# Design review: an antibody Fv against the SH2 domain of SH2 domain-containing adapter protein B

The target was the SH2 domain of mouse SH2 domain-containing adapter protein B.

Target sequence: WYHGAISRSDAENLLRLCKECSYLVRNSQTSKHDYSLSLKSNQGFMHMKLAKTKEKYVLGQNSPPFDSVPEVIHYYTTRKLPIKGAEHLSLLYPV

Starting Fv, numbered sequentially along each chain: VH: EVQLVQSGAEVKKPGSSVKVSCKASGGSISNYGVSWVRQAPGQGLEWMGVIIPIFGILNYAQKFQGRVTITADESTSTAYMELSSLRSEDTAVYYCARGREIDEENLKLLYWGQGTLVTVSS VL: NFMLTQPHSVSESPGKTVTISCTRSSGSDGKIIAQWYQQRPGSAPTTVIYDNSKRPSGVPDRFSGSIDSSSNSASLTISGLKTEDEADYYCQSFDSSNYYVVFGGGTKLTVL

Folding the sequences together gives this model.
């Protein structure tokens, strides 16, 4: 599910024909130290910040802090993503 | 395709407030991030703030902090911008603008409303 | 917060090619990602380029965008200039650390 330095447009192309809750992680285009989560929903594509702050990782605005990106991904394979209005989404299908 | 239709022009007195509406057709208004941008006569574009309810984001440009309130009503697909304590320098065209995808890292303003002229005069 | 700097004005003859620059201030992290808006007099802005190089539906192929990460800049290029291209052009980027939209000051394009 980790794709390195691909763009948000490349991520969307990889997800275009995928089913809802398909996801990938990529390097952030806008921050050297952060990652981005790209996700397919029934409403289109979603891009969330995976920010590194003080040796911890946080997904979006409201996730708990984690020690690594794989721990963030594992946590949200069984729990709904921390986003309003799309609480049905989780990380089900790695691309 | 999405169209953003704004409320009509307004003439206001100094010290009053104005509330401009922005109604989307063809999709949700709030999930894609709605920004408000103003343009004084002969001037450039000035960003005022954004609401992205799906990410819990509401942020205002520092210049307008304390005077601007941005809200969204998902049931009517309408966003609102209210600017209080109006002054003559608040005379401008006010635009709403929305992105295409839900992106916490790159807000882009792909769809623009037609603009709402607000004139502040004594 | 970063700033975006554009030339105040540019001009060129019909049929020719013009390039409008947009330079992001130093101290910014990551690659520049720019959008470009066209505004004709008396009209609302419209999007001509997003995500550095993509065109919305209905925007002619003669509009193109690029970035140069080494100079921390983006460029809008308009080839085959037409008189209807005479407008103000704004670049825009996003500060995702502060959730802040940044506009350039705008460039007035004159087609002589």
């Amino acid at each position: 599910w980790y794709h390195g330095a691909i763009s948000r447009s490349d991520a969307e192309n990889l997800l275009r024909l995928c089913k809802e809750c398909s996801y990938l992680v990529r390097n952030s285009q806008t921050s050297k130290h952060d990652y981005s989560l790209s996700l397919k929903s029934n409403q289109g594509f979603m891009h969330m910040k995976l920010a590194k702050t003080k040796e911890k990782y946080v997904l979006g605005q409201n996730s708990p802090p984690f020690d690594s990106v794989p721990e963030v991904i594992h946590y949200y394979t069984t729990r709904k993503l921390p986003i309003k209005g799309a609480e049905h989404l989780s990380l089900l299908y790695p691309v | 395709e999405v169209q953003l239709v704004q409320s009509g022009a307004e003439v206001k007195k100094p010290g009053s407030s104005v509330k401009v509406s922005c109604k989307a057709s063809g999709g949700s208004i709030s999930n894609y991030g709605v920004s408000w941008v103003r343009q004084a006569p002969g001037q450039g574009l000035e960003w005022m703030g954004v609401i992205i309810p799906i990410f819990g984001i509401l942020n205002y440009a520092q210049k307008f902090q304390g005077r601007v309130t941005i809200t969204a009503d998902e049931s009517t697909s309408t966003a609102y911008m209210e600017l209080s304590s109006l002054r003559s320098e608040d005379t401008a065209v006010y635009y709403c603008a929305r992105g295409r995808e839900i992106d916490e890292e790159n807000l882009k303003l792909l769809y623009w409303g037609q603009g709402t002229l607000v004139t502040v005069s004594s | 917060n970063f700033m975006l700097t554009q030339p105040h004005s540019v001009s060129e003859s019909p049929g020719k090619t013009v390039t409008i620059s947009c330079t992001r201030s130093s101290g910014s992290d990551g690659k520049i990602i720019a959008q470009w808006y066209q505004q004709r007099p008396g009209s609302a802005p419209t999007t001509v380029i997003y995500d550095n190089s993509k065109r919305p539906s209905g925007v002619p192929d003669r509009f193109s965008g690029s970035i140069d990460s080494s100079s921390n800049s983006a460029s809008l290029t308009i080839s085959g200039l037409k008189t209807e291209d005479e407008a103000d052009y704004y670049c825009q980027s996003f500060d995702s650390s502060n959730y802040y939209v940044v506009f350039g000051g705008g460039t007035k394009l004159t087609v002589l």

All structures and binding outcomes described here were computed, not measured.

## Round 1: heavy E104L and E105D

In terms of predicted binding, heavy E104L with E105D was a large step backward from the starting design. In CDR-H3, E104 had hydrogen-bonded to target Q61 and the backbone of H47 and K49, while E105 had reached target S28 and S36. The variant could not be placed reliably, and the round did not separate the effects of the two changes.

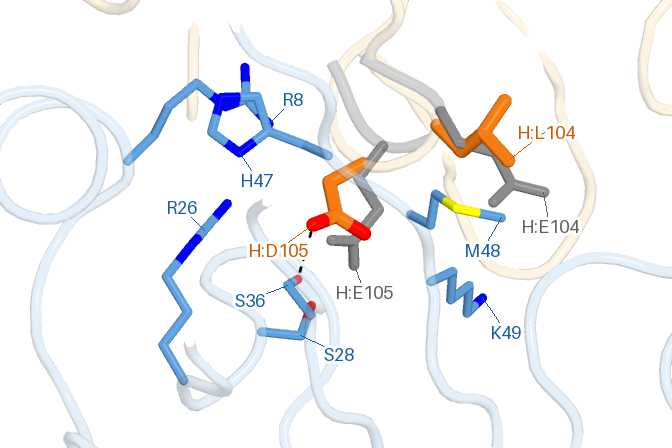
Heavy E104L and E105D near target S28, S36, H47 and K49, with old side chains gray, new ones orange and target residues blue. The close-ups each come from a single predicted structure, whose polar contacts are dashed; the text follows the consensus of the predictions, so the two can differ.

## Round 2: heavy L110A

Versus the starting design, heavy L110A was predicted to bind better, and it became the working design. Neither residue at this CDR-H3 position kept steady contact with the target. Elsewhere, heavy E101 gained a salt bridge to target R8 and heavy F55 settled against target M46, although light S96 lost its hydrogen bond to target T30. The benefit was probably indirect, perhaps through a shift in the loop.

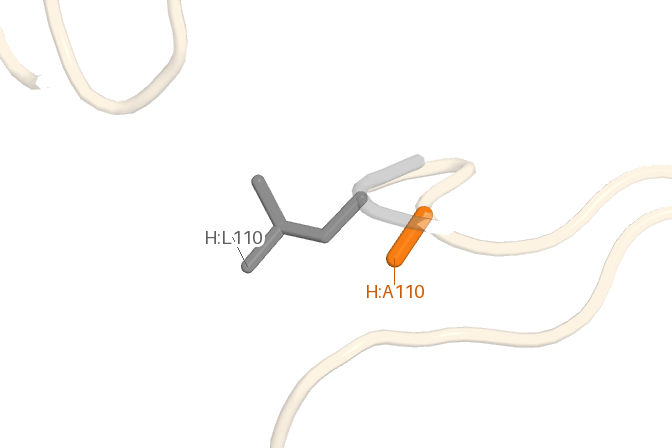
Heavy L110A, with no target residue close enough to draw.

## Round 3: light K31F and D51L

The light K31F and D51L variant's predicted affinity for the target decreased. In CDR-L1, K31 had made a backbone hydrogen bond with target Q29, whereas phenylalanine lay against target T30, S31 and K32. In CDR-L2, leucine only grazed target R8, with which D51 had formed a salt bridge. Trading polar pairings for nonpolar contact may have been the cost, but neither change was tested alone.

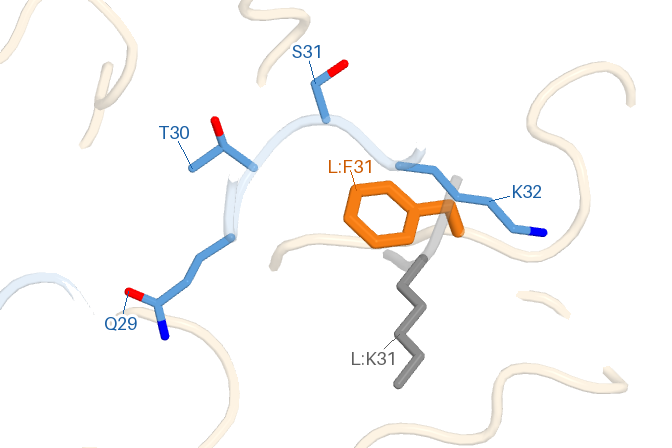
Light K31F beside target Q29, T30, S31 and K32, with the old binder laid onto the new pose.

## Round 4: heavy E101K

With heavy E101K, the binder was expected to bind the target far less readily. This CDR-H3 glutamate had formed a salt bridge with target R8 while lying near the like-charged target E12. The lysine variant had no dependable pose, suggesting that a positive charge beside R8 cost more than any attraction to E12 could repay.

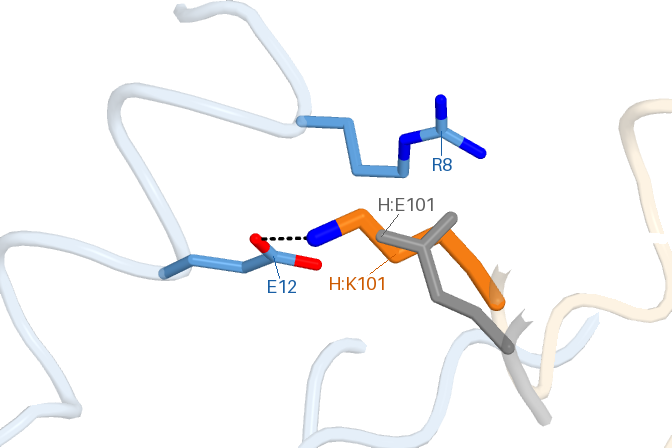
Heavy E101K with target R8 and E12.

## Round 5: heavy G56D

In modelled binding, heavy G56D was an improvement over the working design, and it was kept. The CDR-H2 glycine had brushed target K84, and the aspartate made only marginal contact with target Q61 and N62, which did little to explain the gain. Farther away, heavy E104 gained contact with target M48, and light F94 and S96 engaged target T30.

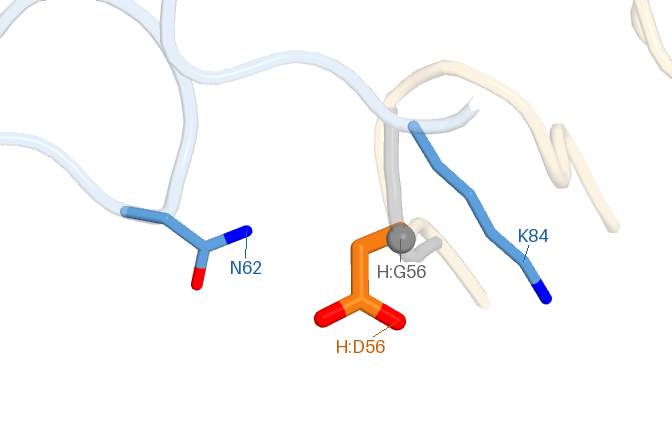
Heavy G56D with target N62 and K84.

## Round 6: heavy E104L

Versus the working design, heavy E104L alone was predicted to bind far worse. Leucine retained the backbone hydrogen bond with target H47, but lost the hydrogen bonds to target Q61 and the K49 backbone, along with packing against M48 and K49. Backbone pairing was apparently not enough here without glutamate's reach and polar tip.

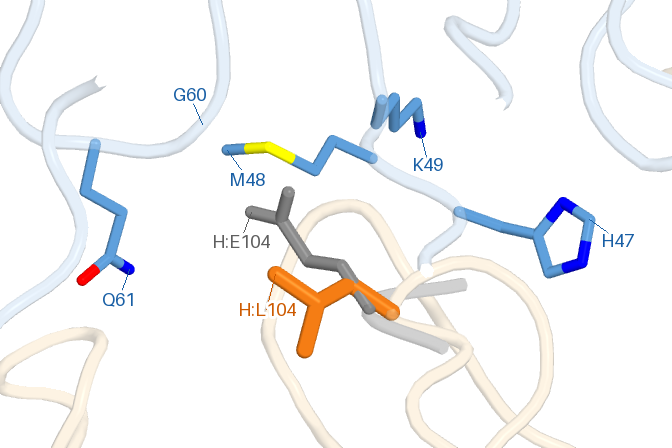
Heavy E104L among target H47, M48, K49, G60 and Q61.

## Round 7: heavy D103S

The heavy D103S variant's computed affinity decreased sharply. This CDR-H3 position still rested against target H47, but its salt bridge with target R8 became a hydrogen bond from a neutral side chain. Heavy E105 also lost contact with target S28 and K49 while gaining a salt bridge to target R26. That new pairing evidently did not make up for the losses.

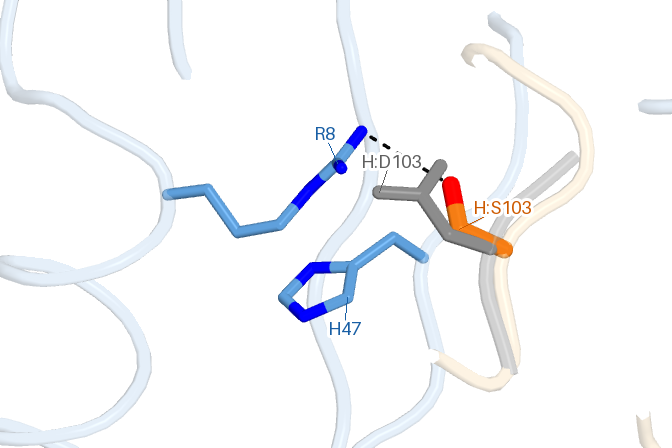
Heavy D103S with target R8 and H47.

## Round 8: heavy I102W and light G30S

Carrying heavy I102W and light G30S, the binder was expected to bind much less readily. In CDR-H3, I102 had rested on target M46 and paired with the backbone of H47, while G30 in CDR-L1 had only skimmed target Q29 to S31. No trustworthy pose emerged. Crowding by tryptophan was a plausible cause, though the serine could not be ruled out.

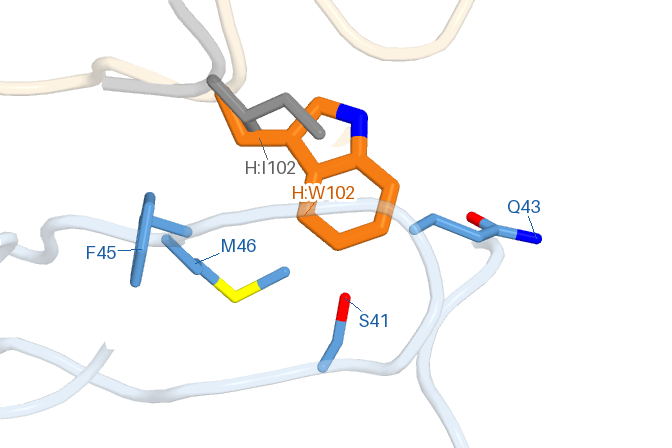
Heavy I102W near target S41, Q43, F45 and M46.

## Round 9: heavy I54E

For predicted binding, heavy I54E was a major step backward from the working design. The CDR-H2 isoleucine had lain against target M46 and made a backbone hydrogen bond with target K84. The variant's placement was uncertain, but a charged group would probably be costly to bury against that nonpolar surface.

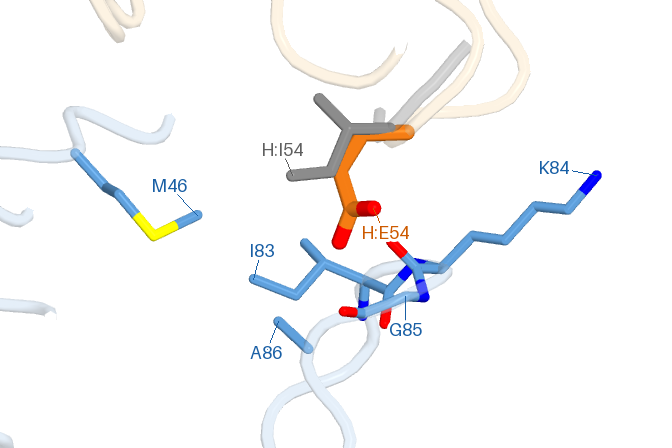
Heavy I54E laid onto the earlier design's pose, near target M46, I83 and K84.

## Round 10: heavy N106Y

Compared with the working design, heavy N106Y was modelled to bind far worse. The CDR-H3 asparagine had made only glancing contact with target R8, and the variant had no reliable pose, so contacts did not explain the loss. The ring may not have fitted, or asparagine may have supported the loop's shape.

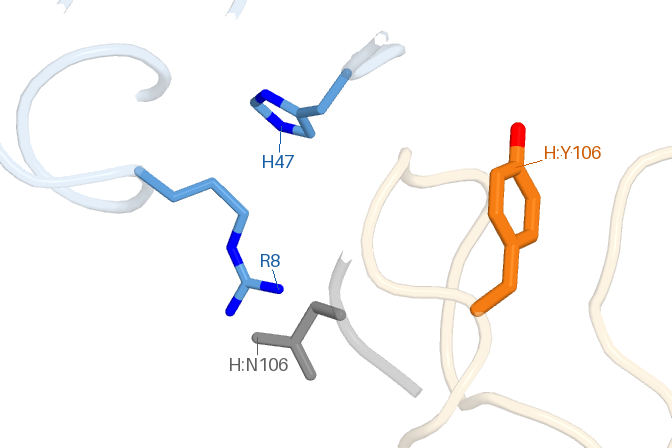
Heavy N106Y laid onto the earlier design's pose, near target R8 and H47.

## Round 11: heavy I54W

The heavy I54W variant's predicted affinity decreased. Tryptophan preserved the contact with target M46 and the backbone bond to K84, and also spread across target Q43, I83, G85 and A86. Heavy E104, however, lost its packing against target M48. The larger ring may have disturbed the neighboring fit despite touching more of the target.

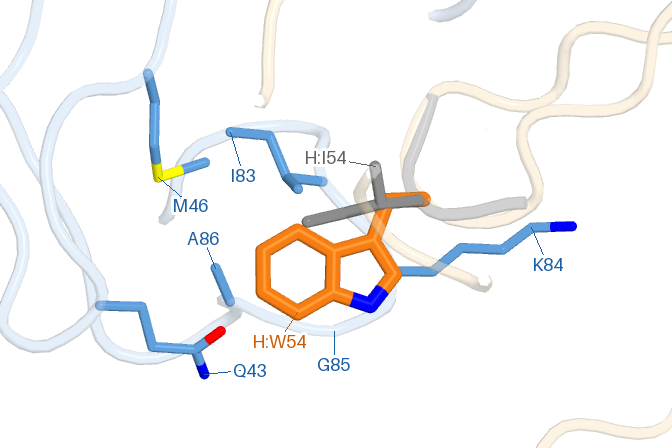
Heavy I54W with target Q43, M46 and I83 through A86.

## Round 12: heavy I102G

With heavy I102G, the binder was predicted to engage the target far less readily. Glycine removed the side chain that had covered target M46, and no convincing pose remained. Its flexibility may also have loosened the stretch of backbone that had paired with target H47.

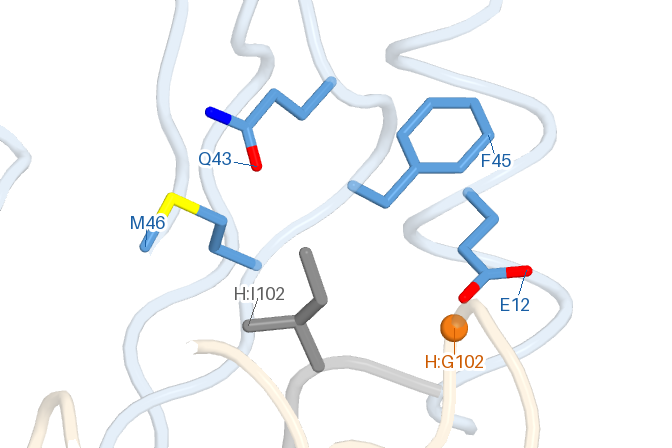
Heavy I102G laid onto the earlier design's pose, near target E12, Q43, F45 and M46.

## Round 13: heavy D103N

In terms of computed binding, heavy D103N was a large setback for the working design. Asparagine kept roughly the shape of aspartate but lacked the charge behind the salt bridge to target R8. The variant could not be positioned with confidence, which, alongside the serine result, pointed to a need for negative charge.

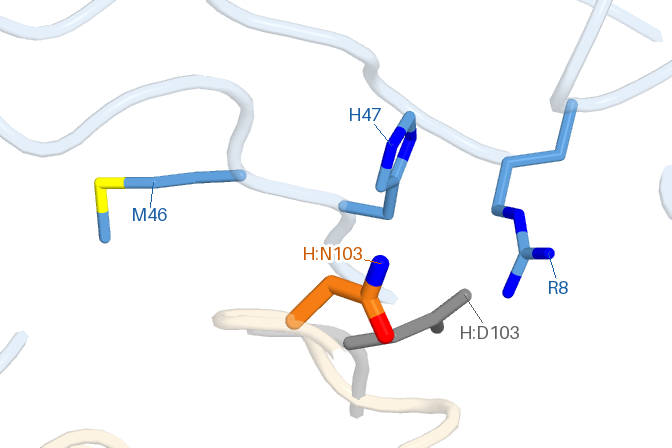
Heavy D103N laid onto the earlier design's pose, near target R8, M46 and H47.

## Round 14: heavy D103G

Versus the working design, heavy D103G was predicted to bind far worse. Glycine offered no side chain to pair with target R8 or rest against target H47, and the pose was again unresolved. Every replacement tried here had removed the carboxylate, the likeliest common cause.

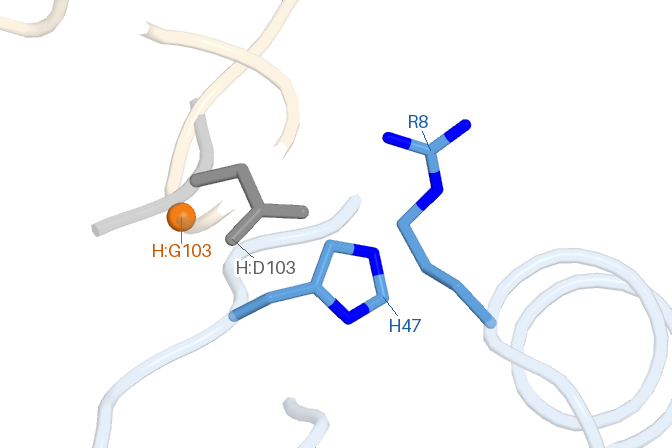
Heavy D103G laid onto the earlier design's pose, near target R8 and H47.

## Round 15: heavy N31L and light A34V

The heavy N31L and light A34V variant's predicted affinity increased, and both changes were kept. In CDR-H1, leucine packed against target Q43, to which asparagine had hydrogen-bonded. Neither alanine nor valine in CDR-L1 touched the target steadily, and light I33 and F94 lost contact with target T30. Better packing at Q43 or within the Fv might have helped, but neither change could be credited alone.

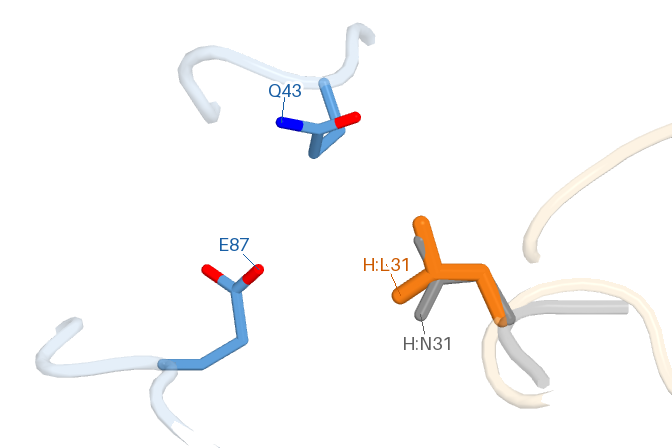
Heavy N31L with target Q43 and E87.

## The final design and what the target wanted

The best design combined heavy N31L, G56D and L110A with light A34V. It was predicted to bind far better than the start, with a confidently modelled interface.

Final sequence: VH: EVQLVQSGAEVKKPGSSVKVSCKASGGSISLYGVSWVRQAPGQGLEWMGVIIPIFDILNYAQKFQGRVTITADESTSTAYMELSSLRSEDTAVYYCARGREIDEENLKLAYWGQGTLVTVSS VL: NFMLTQPHSVSESPGKTVTISCTRSSGSDGKIIVQWYQQRPGSAPTTVIYDNSKRPSGVPDRFSGSIDSSSNSASLTISGLKTEDEADYYCQSFDSSNYYVVFGGGTKLTVL

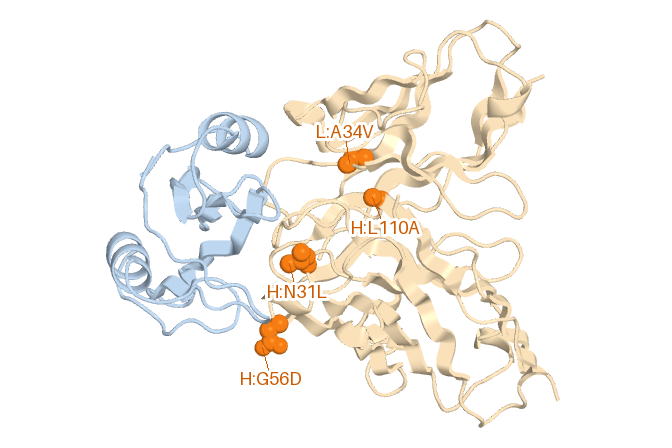
The whole final complex, with the target pale blue, the binder pale orange and side chains that differ from the start as orange spheres.

The predictions favored an acidic heavy CDR-H3 at the center of the interface. Heavy E101 and D103, joined by light D51, formed salt bridges with target R8. Heavy I102 and E104 paired with the backbone of target H47, the former placing a medium-sized hydrophobic side chain on M46, the latter offering a long polar one toward K49 and Q61. Heavy E105 hydrogen-bonded to target S28 and S36, although it was never changed alone.

Beside that center, the favored design covered target M46, M48 and I83 with nonpolar heavy I54 and F55. Heavy D56 ended up hydrogen-bonded to target N62 and salt-bridged to K84, while heavy L31 rested on target Q43. Light D29, K31, K54, S96 and Y99 added hydrogen bonds to the target.

The predictions argued against neutralizing heavy D103, reversing the charge of heavy E101, making heavy E104 nonpolar, stripping the side chain from heavy I102, adding aromatic bulk at heavy I54 or N106, or making heavy I54 acidic. Making light K31 and D51 hydrophobic together was also disfavored. They favored leaving the central contacts intact and changing positions at the edge of the interface or just outside it.